Editing a nanobody against a DUF2490 protein

A lysine stands out from a strand of the target, a DUF2490 domain-containing protein from Acidobacteriota, and the starting nanobody surrounds it with aromatic, polar and acidic side chains. All structures here are computed, and each change in binding is a model's judgment of the interface, not a measurement.

Target sequence: MKKIYLVLLFSVTLCGFSFAQDTDDIVNWNDVNFILLIIQETKNGKKIDRLTLTLSGVLRIGRNFKRPIDERAGISLSYHINRNFSVGSSYLYRRSRPTEAPRQFEHRLNFFLTAEKKTKYFTIRNRFMTMYQIRHAKHDTVAQRNRLQFLFPIRKNDKELFSPFVTDEIYYDFKTRKLYRNDLFIGIARQLTPRLGADLFFIKQDISTGPIKDTKGLGITLRYRLK

Starting nanobody: QVKLQESGGGLVQPGGSLRLSCASSVPMEYILFMGWYRQAPGKQRELVAGIDLDGDTDYADSVKGRFTISRDDAKNTVFLQMNSLTTEDTAVYYCNADAVLTGEKSNYWGQGTQVTVSS

That lysine is the target's K47. Numbering runs sequentially along each chain, with no antibody scheme. Every edit is made to the nanobody, on the best design so far, called the reference.

Which is predicted to bind more tightly, the N107D design or the reference? The reference, by a wide margin. In CDR3, N107 rests against the target's K47. An aspartate might seem a natural partner for a lysine, but the edited nanobody cannot be placed reliably, so contacts do not explain the drop.

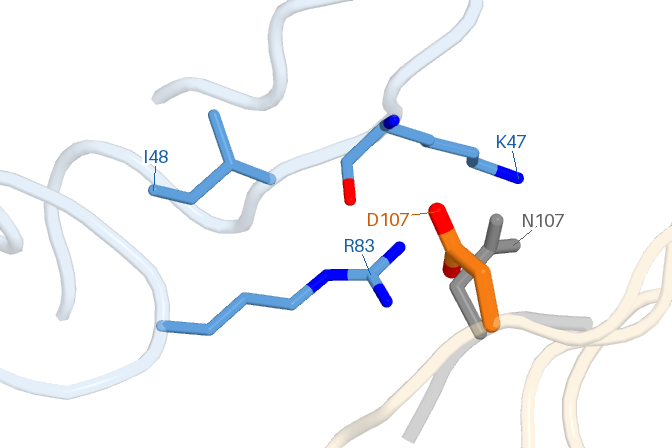
N107D is laid onto the earlier pose, with the old side chain in gray, the new one in orange and target residues K47, I48 and R83 in blue. Dashes in these pictures mark polar contacts in a single prediction; only those that persist from model to model count as bonds in the text.

Should I prioritize D98S when choosing which binders to make? No, predicted binding falls. D98, in CDR3, forms a salt bridge with the target's K47 and a hydrogen bond with its Q40. Serine is shorter and uncharged, so it probably cannot replace that pairing, although its own pose is uncertain.

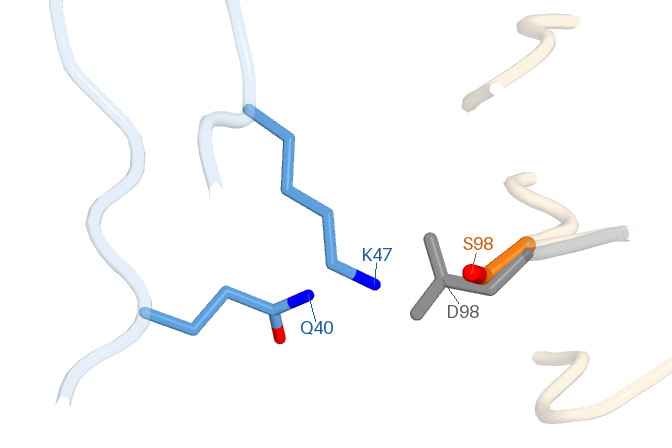
D98S is laid onto the earlier pose beside target residues Q40 and K47.

If the T102M design were built, would it beat the reference? Probably not; it is expected to fall far short. T102 of CDR3 lies against the target's L151. The longer, unbranched methionine may fit poorly here, but there is no dependable pose to confirm it.

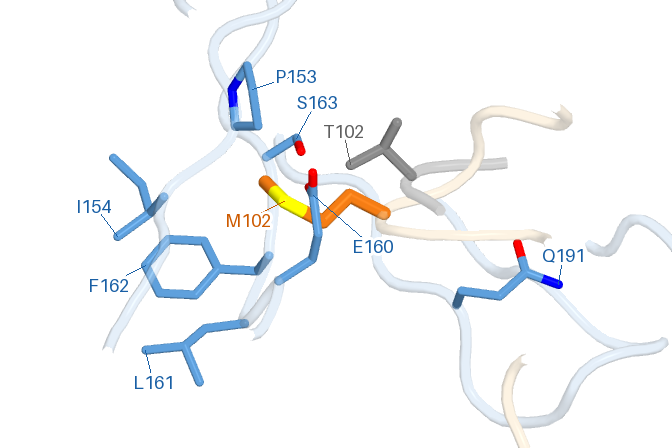
T102M is laid onto the earlier pose near target residues P153, E160, S163 and Q191.

Is G103Y something I'd regret ordering? No, it improves predicted binding, and this design becomes the reference. G103, in CDR3, offers only backbone hydrogen bonds to the target's Q191 and R225. Tyrosine instead settles against target residues L151, A189 and R223 and hydrogen-bonds to D199, which suggests that it fills space glycine leaves empty.

Elsewhere, the nanobody's V100 gains contact with target P194, while its R45 leaves target G45 and its S106 loses a hydrogen bond to target K118.

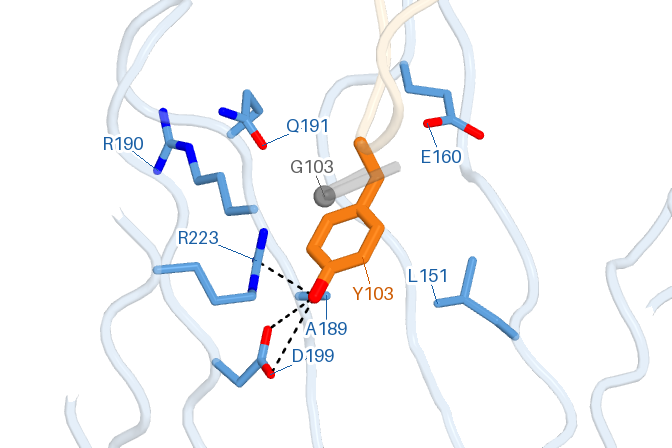
G103Y is shown among target residues L151, A189, D199 and R223.

Between the L53E design and the reference, which holds the target more tightly? The reference does, in the model. L53 of CDR2 leans on the target's P194 and R195. Glutamate keeps those contacts and forms a salt bridge with R195, but the nanobody's neighboring D54 loses its own bridge to that arginine. The new charge seems only to displace an existing partner, at the cost of a hydrophobic side chain.

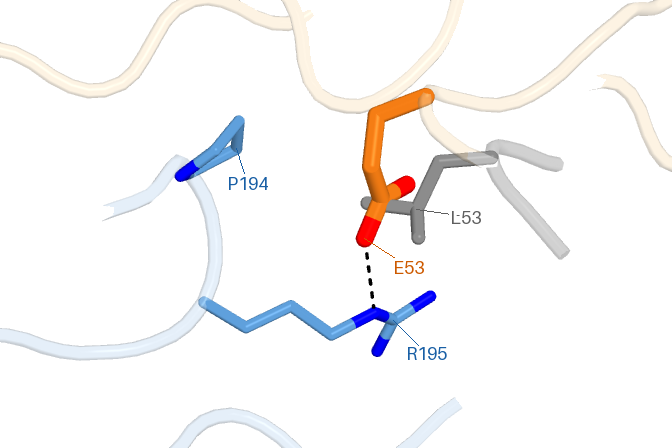
L53E is shown beside target residues P194 and R195.

Does T102Y deserve priority? No, modelled binding drops. In the current reference, T102 touches and hydrogen-bonds to the target's E160. Tyrosine extends to target P153 and R155, hydrogen-bonds to R155, and bonds to E160 through its backbone. The wider reach does not pay, perhaps because the compact threonine suits the spot beside E160 better.

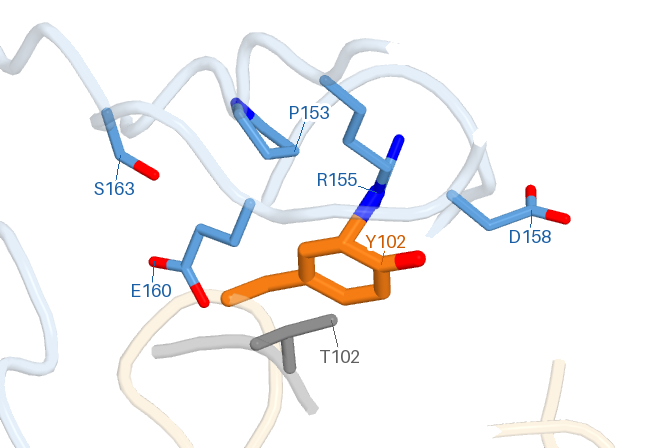
T102Y is shown with target residues P153, R155 and E160.

Would a nanobody built with L53R outdo the reference? Probably not; it is predicted to bind far more weakly. Leucine's contact with target P194 and R195 gives way to a complex that cannot be modelled with confidence. Repulsion from R195 is a plausible cause, and since glutamate also falls short, this position appears to prefer a nonpolar side chain.

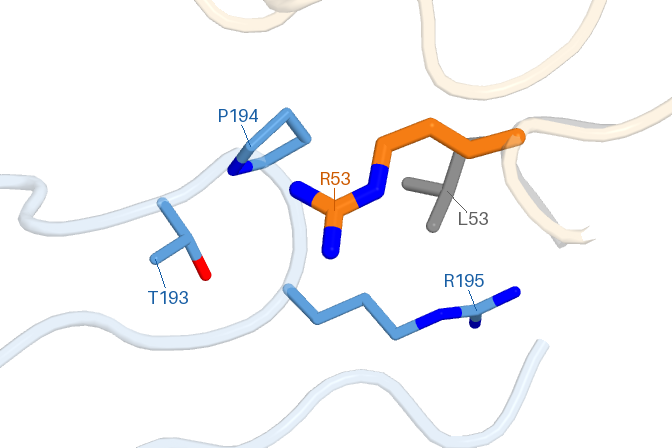
L53R is laid onto the earlier pose near target residues T193, P194 and R195.

Would I regret ordering Y103F? Probably; computed binding gets much worse. Phenylalanine still sits against the target's L151, A189 and R223, and adds contact with its R125 and a backbone hydrogen bond to its R225. What disappears is the hydrogen bond to target D199. Because the edit removes only a hydroxyl, that bond is likely a major part of tyrosine's value.

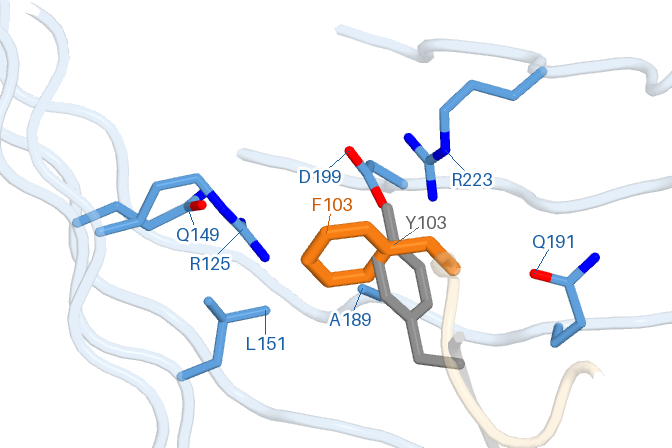
Y103F is shown among target residues R125, L151, A189, D199 and R223.

Compare the D54W design with the reference: which binds more tightly? The prediction favors the reference. D54 in CDR2 makes a salt bridge with the target's R195. With tryptophan the nanobody takes a different pose, where W54 meets target H139, T141, D173 and T209 and hydrogen-bonds to H139 and D173. That arrangement apparently does not make up for the one it replaces.

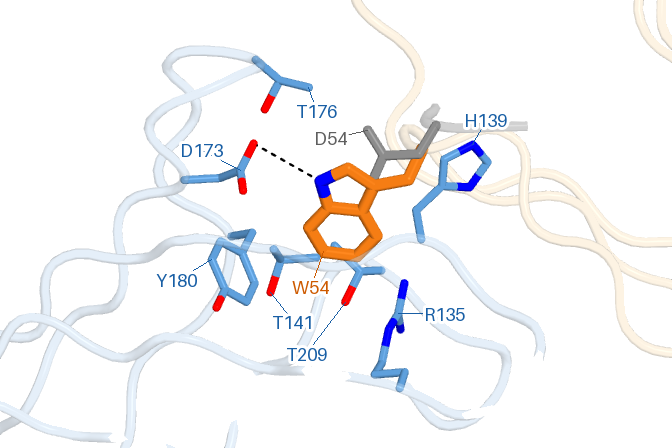
D54W is shown with the old binder laid onto the new pose, near target residues H139, T141, D173 and T209.

Should K105R move up my list of binders to make? No, binding is expected to fall. K105 of CDR3 pairs with the target's D49. Arginine keeps that salt bridge, touches target L37 and hydrogen-bonds to the backbone of target K227, but brings its charge close to target R225. The nanobody's V100 also loses contact with target P194. These costs may outweigh the gains.

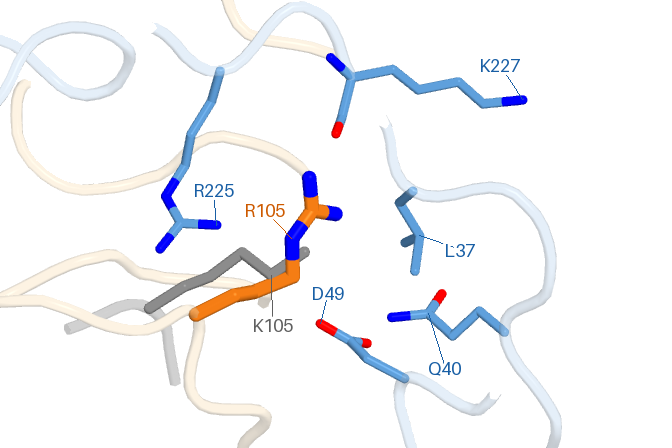
K105R is shown with target residues L37, D49, R225 and K227.

Assuming the F33P design were made, would it bind better than the reference? Probably not; the model puts it far behind. F33 in CDR1 only grazes the target's K47, and the proline design has no trustworthy pose. So light a contact hardly explains the loss. Proline restricts the backbone and removes an amide hydrogen, so it may disturb the nanobody's own structure.

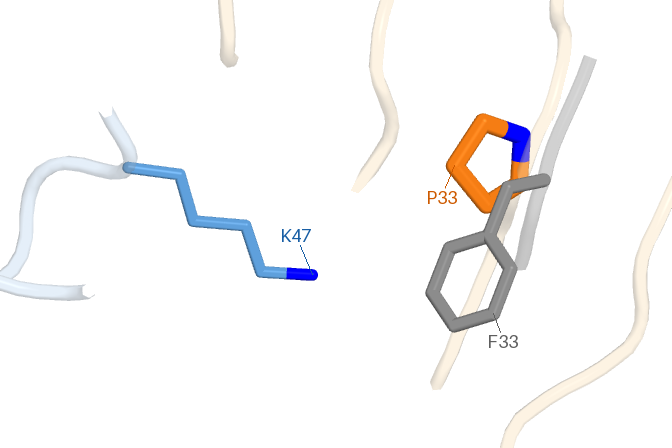
F33P is shown near target residue K47.

Is V100Q an order I'd come to regret? Probably; predicted binding weakens. V100 in CDR3 nestles against the target's Q191 and P194. Glutamine retains both and adds a hydrogen bond to target R225, so the contacts offer no clear explanation. Valine's branched, nonpolar shape may simply suit the loop better.

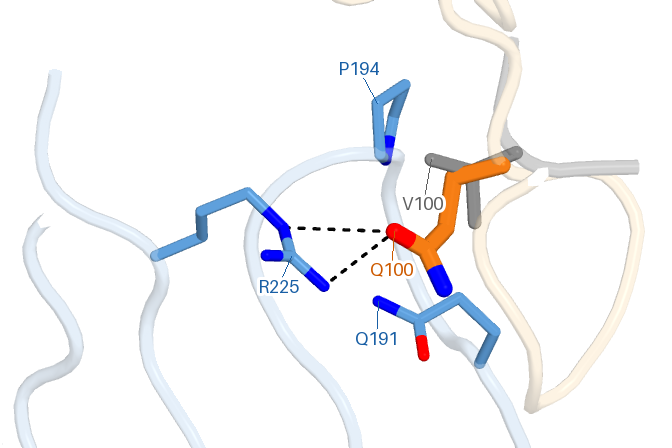
V100Q is shown with target residues Q191, P194 and R225.

Which is the tighter binder, the D54Y design or the reference? The reference is predicted to be much tighter. Tyrosine cannot reproduce the salt bridge from D54 to the target's R195, and no reliable pose emerges. Taken with the tryptophan result, this suggests that a small acid serves here better than a large ring.

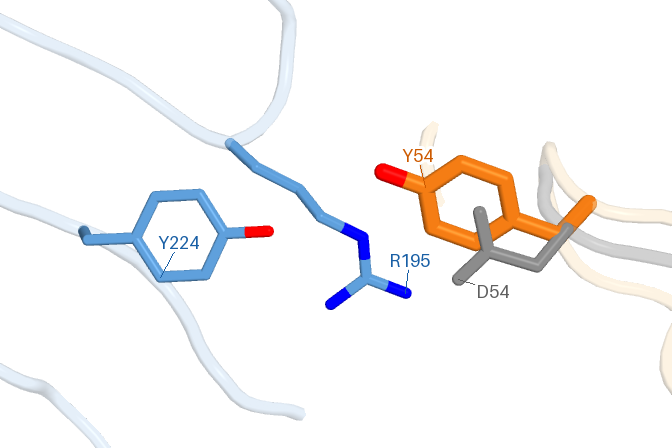
D54Y is shown with target residues R195 and Y224.

Should I give L101R priority? Yes, predicted binding rises, and the edit joins G103Y in the reference. L101 in CDR3 only brushes the target's E160, whereas arginine hydrogen-bonds to the backbone of target D158, despite the like charge of target R155 nearby. The nanobody's Y103 also gains contact with target R125, and its framework W109 with target G45. A long polar side chain seems to make better use of this charged patch.

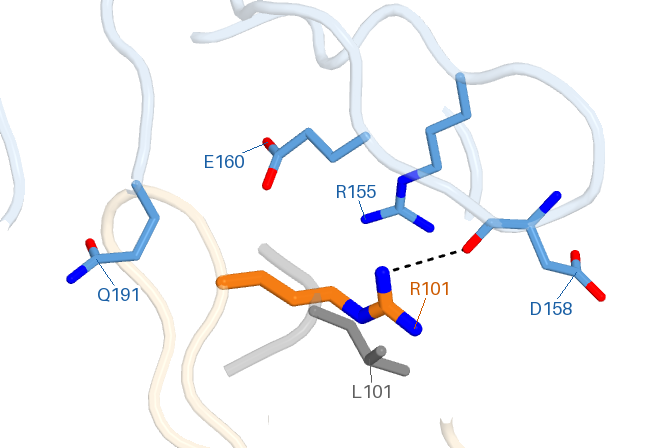
L101R is shown with the old binder laid onto the new pose, near target residues R155, D158 and E160.

If I built the L32F design, would it beat the reference? Probably not; its computed binding is far weaker. L32 in CDR1 lies against the target's P194 and R195, and phenylalanine also reaches its R225 and K227. Meanwhile the nanobody's V100 loses target P194 and its T102 loses target L151, although its R101 gains a salt bridge to target D158. The bulkier ring may shift CDR3 out of its seat.

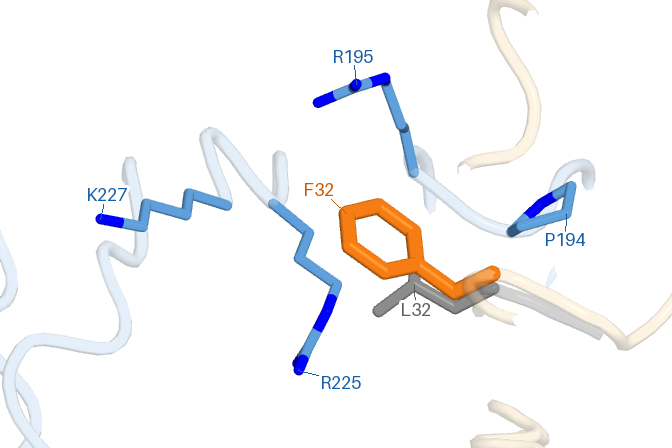
L32F is shown with target residues P194, R195, R225 and K227.

Would I be sorry to have ordered T102S? Probably; modelled binding gets worse. T102 now fits against the target's L151, S163 and A189, with hydrogen bonds to its E160 and Q191. Serine keeps those bonds and picks up target R190, but loses L151 and S163. Threonine's methyl group likely supplies that packing, and with methionine and tyrosine also worse in earlier designs, the position looks sensitive to size in both directions.

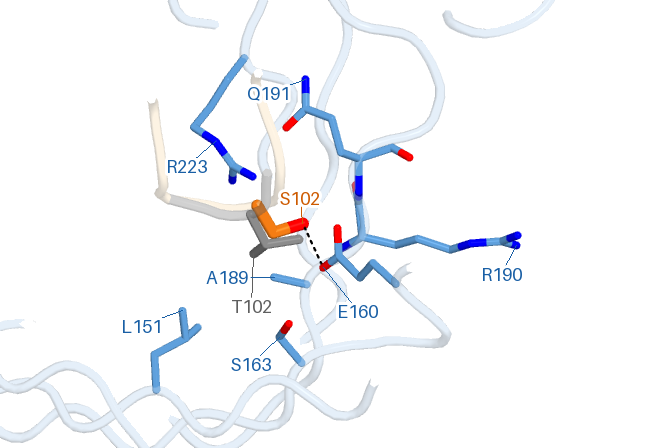
T102S is shown among target residues L151, E160, S163, A189, R190 and Q191.

Set the Y30Q design beside the reference: which binds more tightly? The reference, according to the prediction. Y30 in CDR1 rests on the target's K159 and hydrogen-bonds to the backbone of its E160, and glutamine does both too. Some contacts appear elsewhere, but the nanobody's D52 loses a salt bridge to target R195, its D98 a hydrogen bond to target Q40, and its T102 contact with target A189. The ring may help position the wider interface.

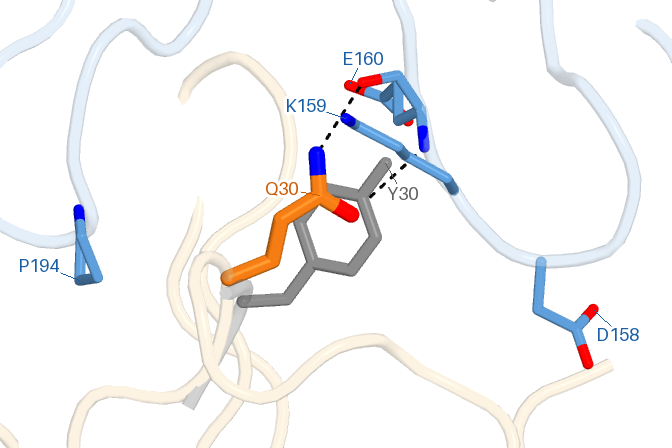
Y30Q is shown with target residues D158, K159, E160 and P194.

The best design overall carries G103Y and L101R. Its interface is modelled with confidence, and it is predicted to bind far better than the starting nanobody.

Final nanobody: QVKLQESGGGLVQPGGSLRLSCASSVPMEYILFMGWYRQAPGKQRELVAGIDLDGDTDYADSVKGRFTISRDDAKNTVFLQMNSLTTEDTAVYYCNADAVRTYEKSNYWGQGTQVTVSS

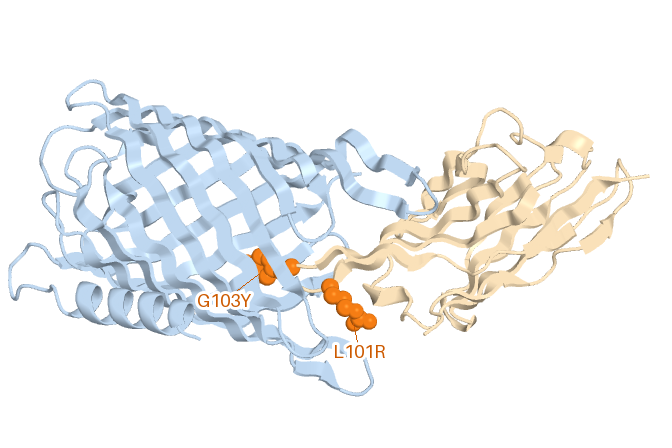
The whole final complex is shown with the target in pale blue, the nanobody in pale orange and the side chains from L101R and G103Y as orange spheres.

For this target, the predictions favor a CDR3 that combines close packing with well-placed hydrogen bonds. Position 103 wants tyrosine, with its ring against target L151, A189 and R223 and its hydroxyl reaching D199. Beside it, the favored residues are a compact threonine at 102, an arginine at 101 that reaches the backbone of target D158, and valine at 100.

Around that core, they favor the existing charge pairs: the nanobody's D98 with target K47, its D54 with target R195, and its K105 with target D49. Leucines at 32 and 53 suit the target's P194 and R195, and the nanobody's Y30, F33 and N107 are better kept than given the replacements tried. The predictions argue against charge at 53, large rings at 32, 54 or 102, and proline at 33, and against trusting an edit just because it adds contacts.